# Nanobody swaps against ribonuclease VapC

The nanobody covers a mostly helical surface of ribonuclease VapC from an unclassified *Nocardioides*, where hydrophobic side chains lie among charged ones and short loops. All structures and outcomes here are computed, and none comes from an assay.

Target sequence: MKLYVDTSAVVKLIADEAESEALRDYLNGFDPGRIFSSELLVTEVRRAAMRNEIEQSLATEVLESISLFEMSSPLLQHAGLLPDPTLRGLDAIHLATALRHGAEVLVCYDSRLRTAAERQGLVTTAPA

Starting nanobody: EVQLVESGGGLVQAGGSLRLSCVASGITLFPGRQAWYRQPPGNERDWVATIEIIRTSYADSVKGRFTVSRDNAKNTLYLQMNSLEPEDTATYYCWDKHRDIWGQGTLVTVSS

Structure prediction before any mutation:
Amino acid sequence: MKLYVDTSAVVKLIADEAESEALRDYLNGFDPGRIFSSELLVTEVRRAAMRNEIEQSLATEVLESISLFEMSSPLLQHAGLLPDPTLRGLDAIHLATALRHGAEVLVCYDSRLRTAAERQGLVTTAPA
Amino acid sequence: EVQLVESGGGLVQAGGSLRLSCVASGITLFPGRQAWYRQPPGNERDWVATIEIIRTSYADSVKGRFTVSRDNAKNTLYLQMNSLEPEDTATYYCWDKHRDIWGQGTLVTVSS
């Protein structure tokens, strides 16, 4: 099973929140090569770590545990053309990456991104 | 002051179970990397289990019998040891990678 993880999920792996333990236990059930995301995650997670006063070495560790795909020009075009008008640009990049690289499940806690993904036929989960 | 303190060791018969605890003070264990090591009498310290941000991993000799876990609210690392064998006799240590600190250890003795 290929799992796409977005920023809302990955931040819970380094910032202690109510869902953090459940999320970690869920992800631990899959081989490391089955968990992927966009290179956009690098910027988002490092900025989130800074805002939450989390050491950058921990952001580095979590990013190294996830397979990251480049934001090619065709991917960015696809993201911009996604049909949901409420979908923000960064979320559209996450969704396009998930779709383009064959995600079977989107792990995400943002309701707008989950709704958009489900409309595209993608299964979503937010372990808690 | 930063400390790791192990507890839960003791004497147990082969086939029995124990749960070790490692309580951290002065640092937060989540989300970092911690491990359990053990030192059999007269031998070198051997790796047992690691808990990382996502994964857990185990030495072949304990896989399926031991489980590492962490309770973030209690700032405590655990090692659940089932189906204990005399070869599991050792002093067990917890280790935090981020700060490179060790606990003082807890002795586990498994009798035949």
């Amino acid at each position: 099973m290929k799992l796409y993880v977005d920023t809302s999920a990955v931040v819970k792996l380094i910032a202690d929140e109510a869902e953090s333990e459940a999320l970690r236990d869920y992800l631990n059930g899959f081989d490391p090569g089955r968990i992927f995301s966009s290179e956009l995650l690098v910027t988002e997670v490092r900025r989130a770590a800074m805002r939450n006063e989390i050491e950058q070495s921990l952001a580095t560790e979590v990013l190294e545990s996830i397979s990251l795909f480049e934001m090619s020009s065709p991917l960015l075009q696809h993201a911009g053309l996604l049909p949901d008008p409420t979908l923000r640009g960064l979320d559209a990049i996450h969704l396009a990456t998930a779709l383009r690289h064959g995600a079977e499940v989107l792990v995400c806690y943002d309701s707008r991104l989950r709704t958009a993904a489900e409309r595209q036929g993608l299964v979503t989960t937010a372990p808690a | 002051e930063v400390q790791l303190v192990e507890s839960g060791g003791g004497l147990v018969q082969a086939g029995g179970s124990l749960r070790l605890s490692c309580v951290a003070s002065g640092i937060t264990l989540f989300p970092g990397r911690q491990a359990w090591y053990r030192q059999p009498p007269g031998n070198e310290r051997d790796w047992v289990a690691t808990i990382e941000i996502i994964r857990t991993s185990y030495a072949d000799s304990v896989k399926g019998r031991f489980t590492v876990s962490r309770d973030n609210a209690k700032n405590t690392l655990y090692l659940q040891m089932n189906s204990l064998e005399p070869e599991d006799t050792a002093t067990y240590y917890c280790w935090d990678k981020h700060r490179d600190i060790w606990g003082q250890g807890t002795l586990v003795t498994v009798s035949s």

Numbering runs sequentially along each chain, with no antibody scheme. Swapped residues always belong to the binder: positions 30 to 33 are in CDR1, and 51 to 56 in CDR2. Each design is built on the current lead, initially the starting nanobody, and compared with it.

## Methionine at 51, leucine at 54

Swap in methionine in place of Ile51 and leucine in place of Ile54, and the nanobody ends up a stronger predicted binder. Met51 rests against the target's Arg24, as isoleucine did. Leu54 keeps the target's Leu13 and Leu27 and adds its Ser65, while the binder's Thr56 gains a hydrogen bond to Arg24. This design alone cannot separate the swaps, and both carry forward.

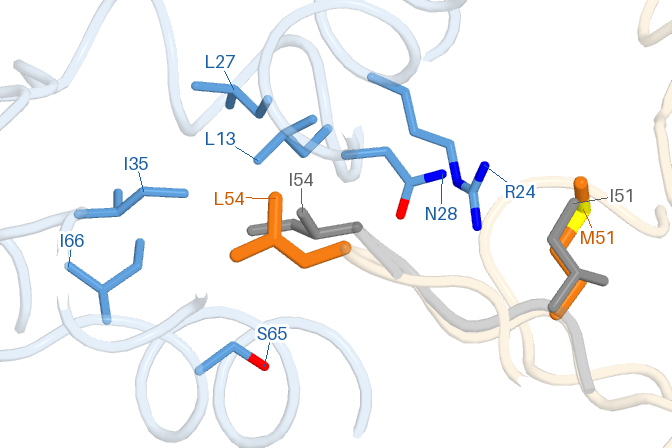
Met51 and Leu54 near the target's Leu13, Arg24 and Leu27, with old side chains gray, new ones orange and target residues blue. Dashes in these pictures mark polar contacts in a single prediction; the text goes by what most predictions agree on, which may be fewer bonds.

## Leucine at 52

Predicted affinity with leucine in place of Glu52 stands below the current lead's. The backbone hydrogen bond to the target's Arg24 disappears, and the binder's Asn72 leaves the target's Asp16. Since that bond uses the main chain, glutamate may help indirectly by positioning the loop.

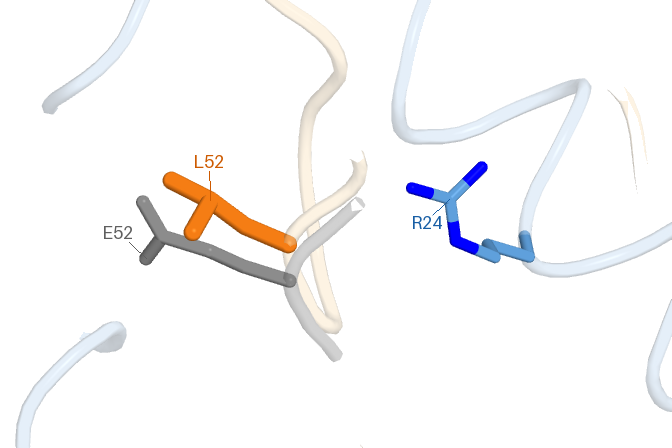
Leucine in place of Glu52, with the target's Arg24.

## Leucine at 30

If leucine is introduced in place of Phe30, binding is expected to weaken sharply. The ring lay across the target's Leu13 to Asp16 and Ser20, whereas the variant has no reliably modelled position. Leucine is also hydrophobic but probably lacks the broad face needed here.

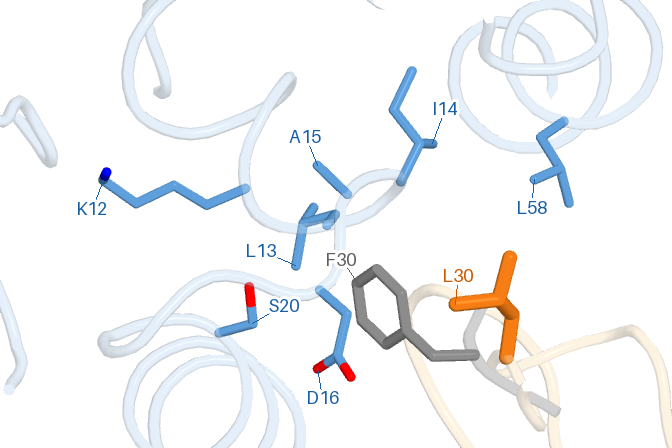
Leucine in place of Phe30, beside the target's Leu13 to Asp16 and Ser20.

## Aspartate at 52

Put aspartate in place of Glu52 and the nanobody becomes a much weaker predicted binder. Binder positions 52, 53 and 55 lose their backbone hydrogen bonds to the target's Arg24, and the binder's Phe30 leaves the target's Ile14. The charge is unchanged, so side-chain length appears to matter.

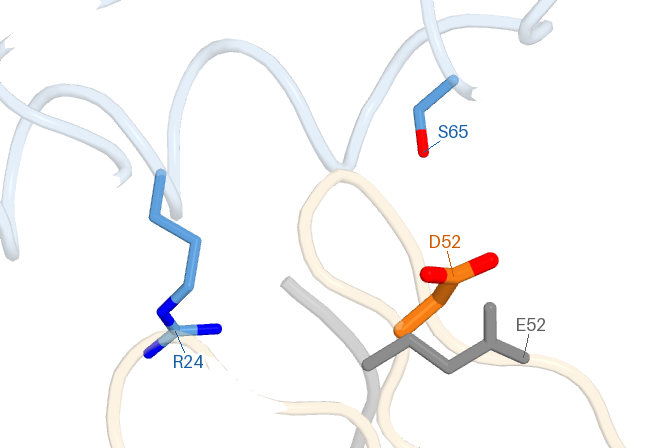
Aspartate in place of Glu52, with the target's Arg24 and Ser65.

## Isoleucine at 51

Computed affinity with isoleucine in place of Met51 falls far below the current lead's, and the binding arrangement becomes uncertain. This reversal isolates methionine's value alongside Leu54. Its flexible, unbranched chain may fit the target's Arg24 better.

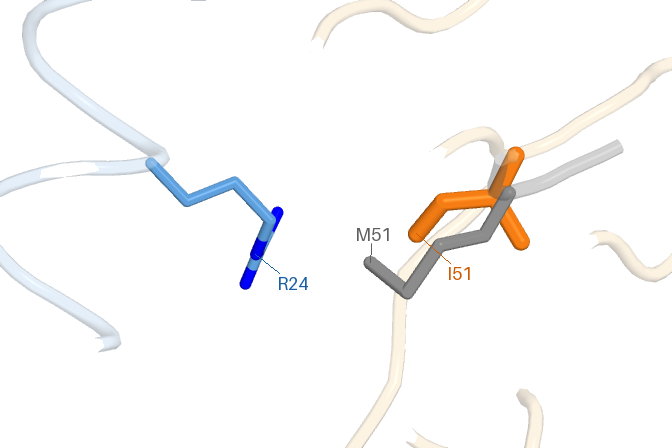
Isoleucine in place of Met51, beside the target's Arg24.

## Aspartate at 55

With aspartate in place of Arg55, binding is predicted to weaken greatly. Arginine touched the target's Pro32 and bonded through its backbone to the target's Arg24. No dependable complex emerges for aspartate, which may be too short and polar to cover the proline.

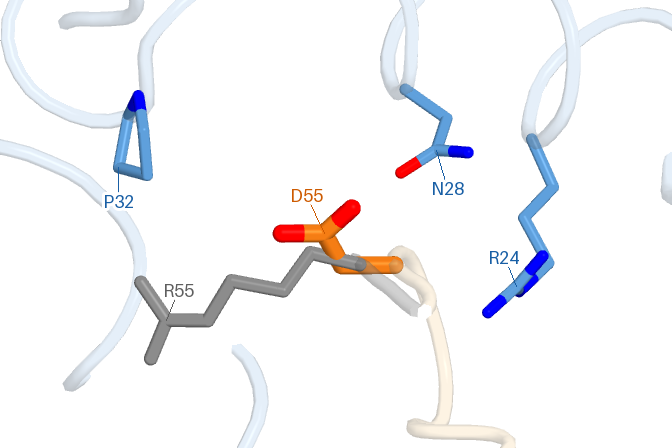
Aspartate in place of Arg55, laid onto the earlier design's pose near the target's Arg24, Asn28 and Pro32.

## Aspartate at 51 and 53, serine at 55

Swap in aspartate in place of both Met51 and Ile53, plus serine in place of Arg55, and a far weaker binder is predicted. Its placement is unresolved. The swaps shorten side chains that covered the target's Arg24 and Pro32, and replace Ile53's hydrophobic contact with a negative charge near the target's Glu61. Any of these could contribute.

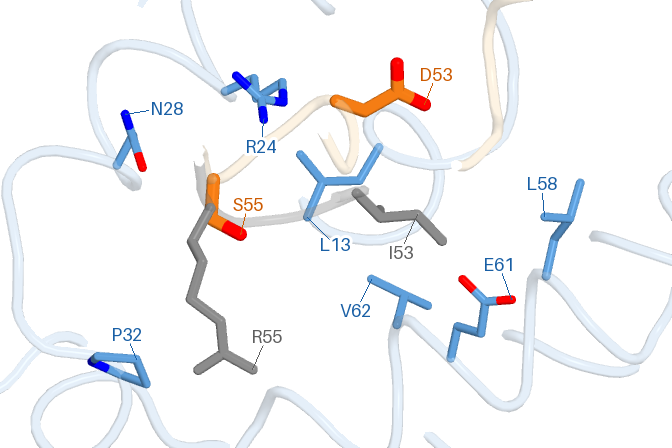
Asp53 and Ser55 laid onto the earlier design's pose, near the target's Arg24, Pro32, Glu61 and Val62.

## Histidine at 30, isoleucine at 56

Modelled affinity with histidine in place of Phe30 and isoleucine in place of Thr56 stands far below the current lead's. No trustworthy pose results. Histidine offers the target's Ile14 and Ala15 a smaller, more polar ring, and isoleucine lacks the hydroxyl that bonded to its Arg24. Their effects cannot be separated.

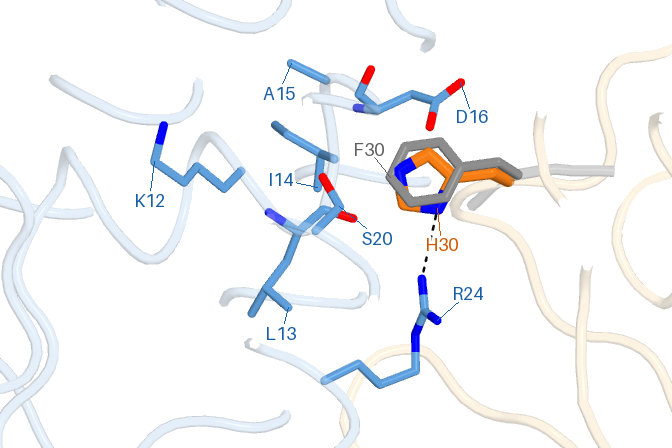
Histidine in place of Phe30, beside the target's Leu13 to Asp16 and Ser20.

## Isoleucine at 54

If isoleucine returns in place of Leu54, predicted binding improves. It keeps the target's Leu13 and Leu27, gives up its Ser65 and gains a backbone hydrogen bond to its Arg24. Branching near the main chain may favor that geometry. The swap carries forward, pointing to Met51 as the source of the first design's gain.

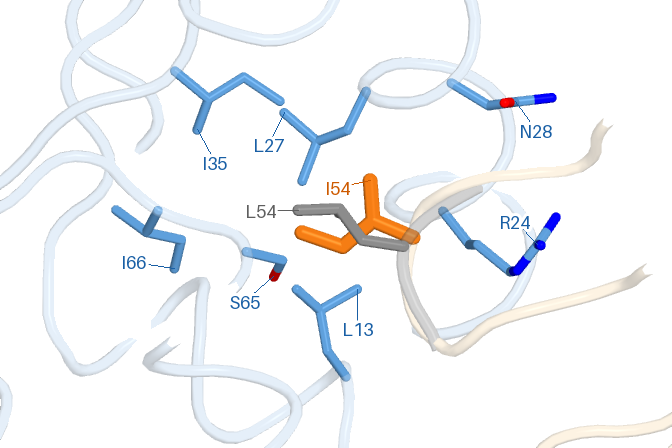
Isoleucine in place of Leu54, among the target's Leu13, Arg24, Leu27 and Ser65.

## Arginine at 32, threonine at 33, tryptophan at 55

Bring in arginine in place of Gly32, threonine in place of Arg33 and tryptophan in place of Arg55, and the nanobody ends up a stronger predicted binder. The old residues at 32 and 33 only grazed the target. Now Arg32 forms a salt bridge with the target's Glu55 and leans on its Leu58, and Thr33 hydrogen-bonds to its Glu61.

Trp55 preserves arginine's contacts, including a hydrogen bond to the backbone of the target's Phe30, while its large ring also reaches the target's Asn28, Ile35 and Ser65. The binder's Ile53 loses the target's Leu13. All three swaps carry forward and share the credit.

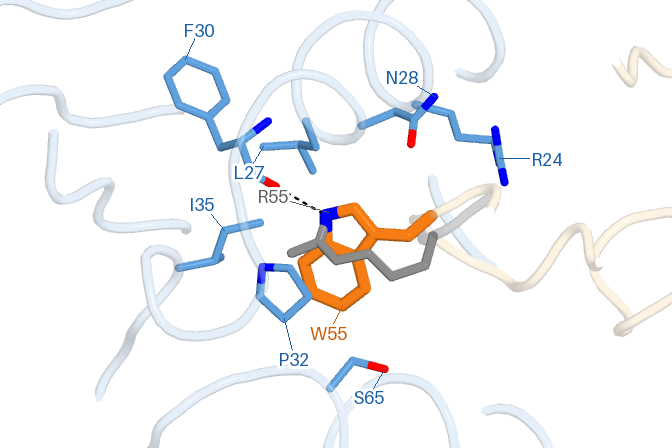
Tryptophan in place of Arg55, among the target's Asn28, Phe30, Pro32, Ile35 and Ser65.

## Proline at 53

Predicted affinity with proline in place of Ile53 lies far below the current lead's. Proline retains the contacts with the target's Arg24, Glu61 and Val62, and the binder's Pro31 gains the target's Leu13. The contacts do not explain the drop.

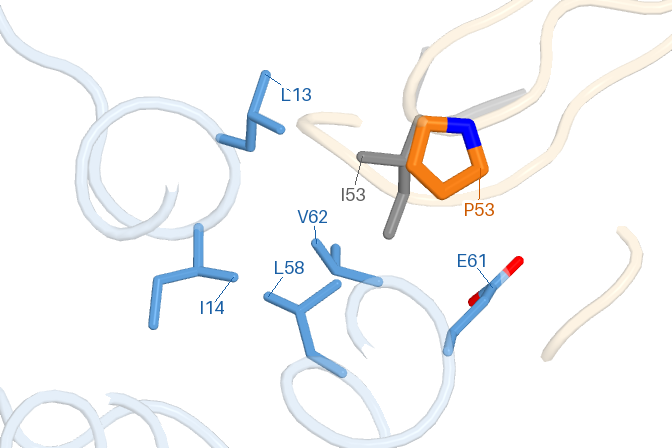
Proline in place of Ile53, near the target's Leu58, Glu61 and Val62.

## Glutamate at 32, valine at 51

If glutamate goes in place of Arg32 and valine in place of Met51, binding is expected to weaken. Glutamate loses the salt bridge to the target's Glu55, whose charge it shares, and only brushes its Leu58. The shorter valine hardly reaches the target's Arg24. Either loss could be responsible.

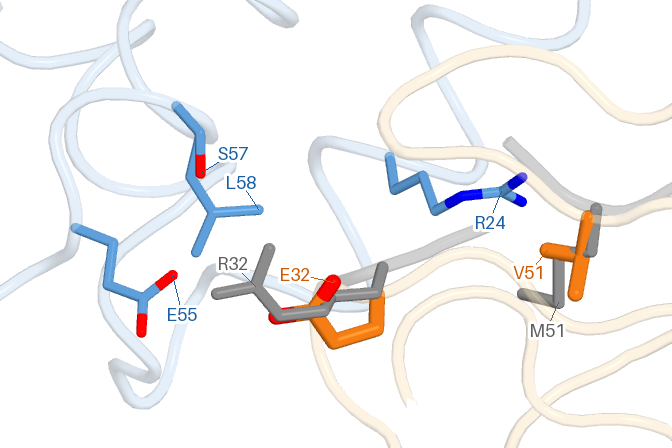
Glu32 and Val51, with the target's Arg24, Glu55 and Leu58.

## Glycine at 53

Swap in glycine in place of Ile53 and the result is a far weaker predicted binder, with no settled position on the target. Glycine has no side chain to lay against the target's Glu61 and Val62, and it may loosen the loop.

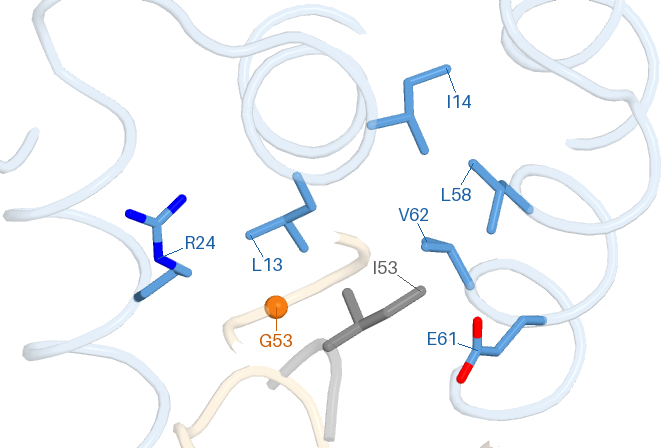
Glycine in place of Ile53, near the target's Arg24, Glu61 and Val62.

## Methionine at 53, leucine at 54

Computed affinity with methionine in place of Ile53 and leucine in place of Ile54 stands far below the current lead's. Both still touch the target but lose their backbone hydrogen bonds to its Arg24. The binder's Thr33 and Trp55 also lose their bonds to the target's Glu61 and Phe30, respectively. Hydrophobicity alone seems insufficient here.

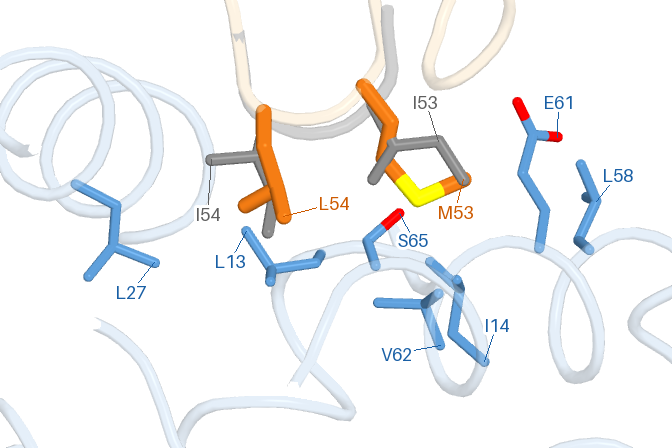
Met53 and Leu54, among the target's Leu13, Ile14, Leu27, Glu61 and Val62.

## Asparagine at 32, leucine at 54

With asparagine in place of Arg32 and leucine in place of Ile54, predicted binding weakens sharply. Neutral asparagine cannot keep the salt bridge to the target's Glu55. Leu54 bonds through its backbone to the target's Arg24 and Asn28 but leaves its Leu13, and the binder's Trp55 loses the target's Asn28, Phe30 and Ser65. Both swaps may contribute.

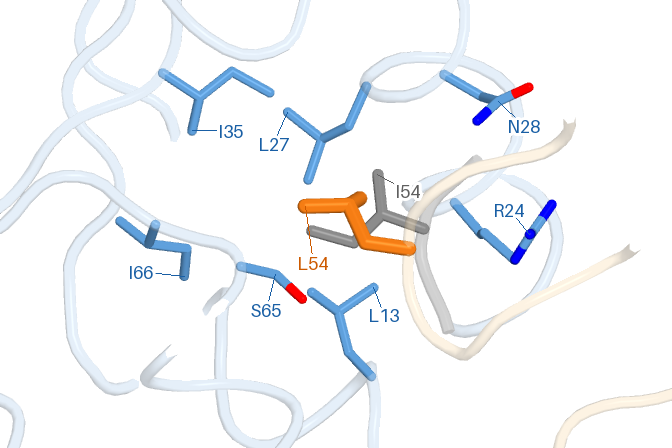
Leucine in place of Ile54, near the target's Leu13, Arg24, Leu27 and Asn28.

## Leucine at 30, threonine at 32, proline at 53

Use leucine in place of Phe30, threonine in place of Arg32 and proline in place of Ile53, and a much weaker binder is predicted. Leu30 abandons the target's Ile14 to Asp16, Thr32 loses the salt bridge, and binder positions 54 and 55 release the target's Arg24. Pro53 keeps isoleucine's contacts. A new bridge from the binder's Arg99 to the target's Glu55 evidently does not compensate.

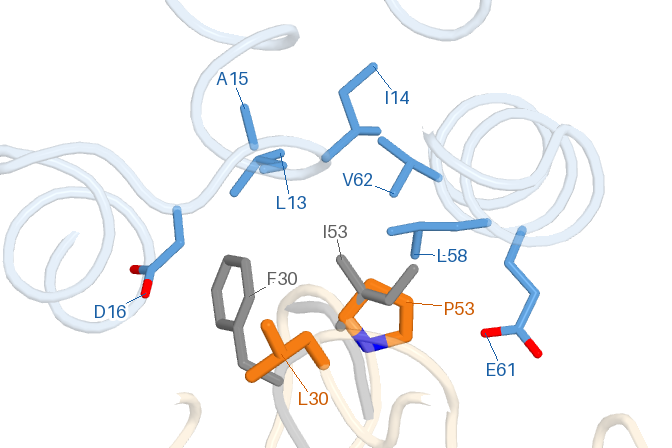
Leu30 and Pro53, with the target's Ile14, Asp16, Leu58, Glu61 and Val62.

## Tryptophan at 31

Expected affinity with tryptophan in place of Pro31 sits far below the current lead's, and the modelled complex is unreliable. Proline nestled against the target's Ile14 and Leu58. Tryptophan may crowd that spot or remove useful loop rigidity.

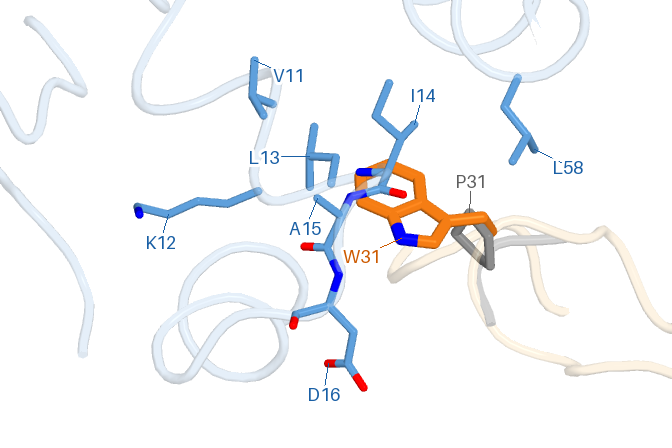
Tryptophan in place of Pro31, laid onto the earlier design's pose near the target's Ile14 and Leu58.

## Valine at 31, tyrosine at 55, glutamine at 56

If valine is introduced in place of Pro31, tyrosine in place of Trp55 and glutamine in place of Thr56, binding is predicted to weaken greatly. No convincing arrangement is found. The swaps remove proline's constraint, shrink the ring beside the target's Pro32 and lengthen the partner of its Arg24, so the cause is unclear.

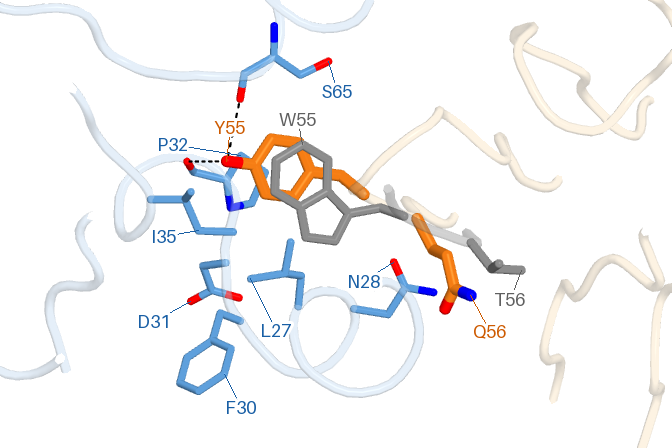
Tyr55 and Gln56, near the target's Asn28, Phe30, Pro32 and Ile35.

## Arginine at 31 and 55, phenylalanine at 32

Swap in arginine in place of both Pro31 and Trp55, plus phenylalanine in place of Arg32, and the nanobody ends up a far weaker predicted binder. Arg31 keeps proline's partners and adds the target's Ile54. Phe32 touches the target's Leu58 but cannot bridge to its Glu55, and Arg55 gives up the target's Asn28, Ile35 and Ser65. These losses probably outweigh the new contacts made by the binder's His98.

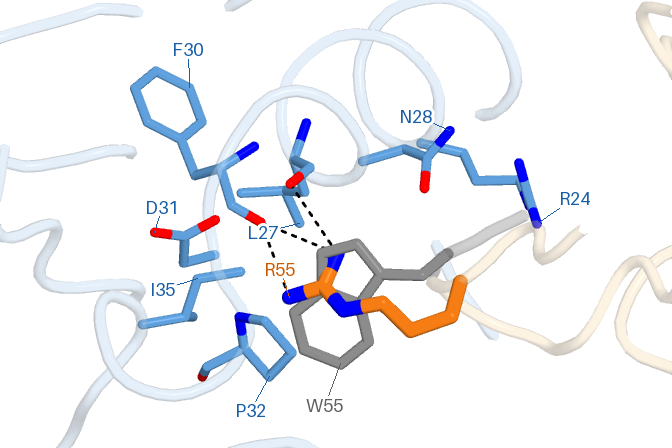
Arginine in place of Trp55, near the target's Asn28, Phe30, Pro32 and Ile35.

## The final design

The best design differs from the start by Arg32, Thr33, Met51 and Trp55. It is predicted to bind far better, with a confidently modelled interface.

Final nanobody: EVQLVESGGGLVQAGGSLRLSCVASGITLFPRTQAWYRQPPGNERDWVATMEIIWTSYADSVKGRFTVSRDNAKNTLYLQMNSLEPEDTATYYCWDKHRDIWGQGTLVTVSS

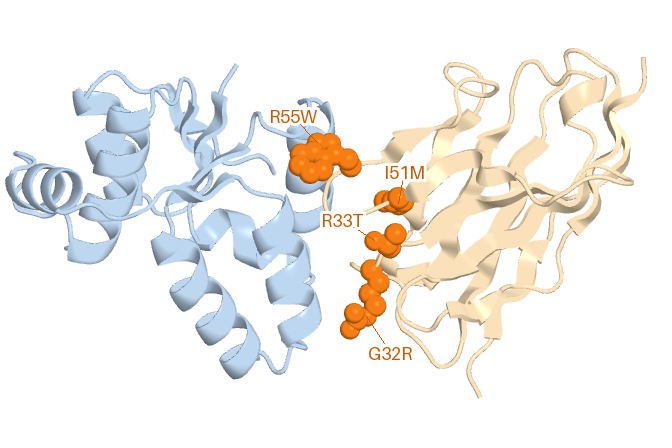
The final complex, with the target pale blue, the binder pale orange and side chains that differ from the start as orange spheres.

## What this target wants from a binder

In CDR1, the predictions favor phenylalanine at 30 across the target's Ile14 to Asp16, and compact proline at 31 against its Ile14 and Leu58. Arginine at 32 and threonine at 33 suit the target's Glu55 and Glu61, though neither was tested alone.

In CDR2, they favor a loop that gathers around the target's Arg24, with methionine at 51 against it, backbone hydrogen bonds from 52 to 55, and threonine's hydroxyl at 56. The preferred side chains along that stretch are glutamate at 52, isoleucine at 53 and 54, and tryptophan at 55, which spreads over the target's Pro32 and Ile35.

The predictions argue against bulk at 31, losing the positive charge at 32, glycine or proline at 53, and aspartate at 55. Even conservative swaps deserve caution: leucine at 30, aspartate at 52 and leucine at 54 each give weaker predicted binding than the favored residue.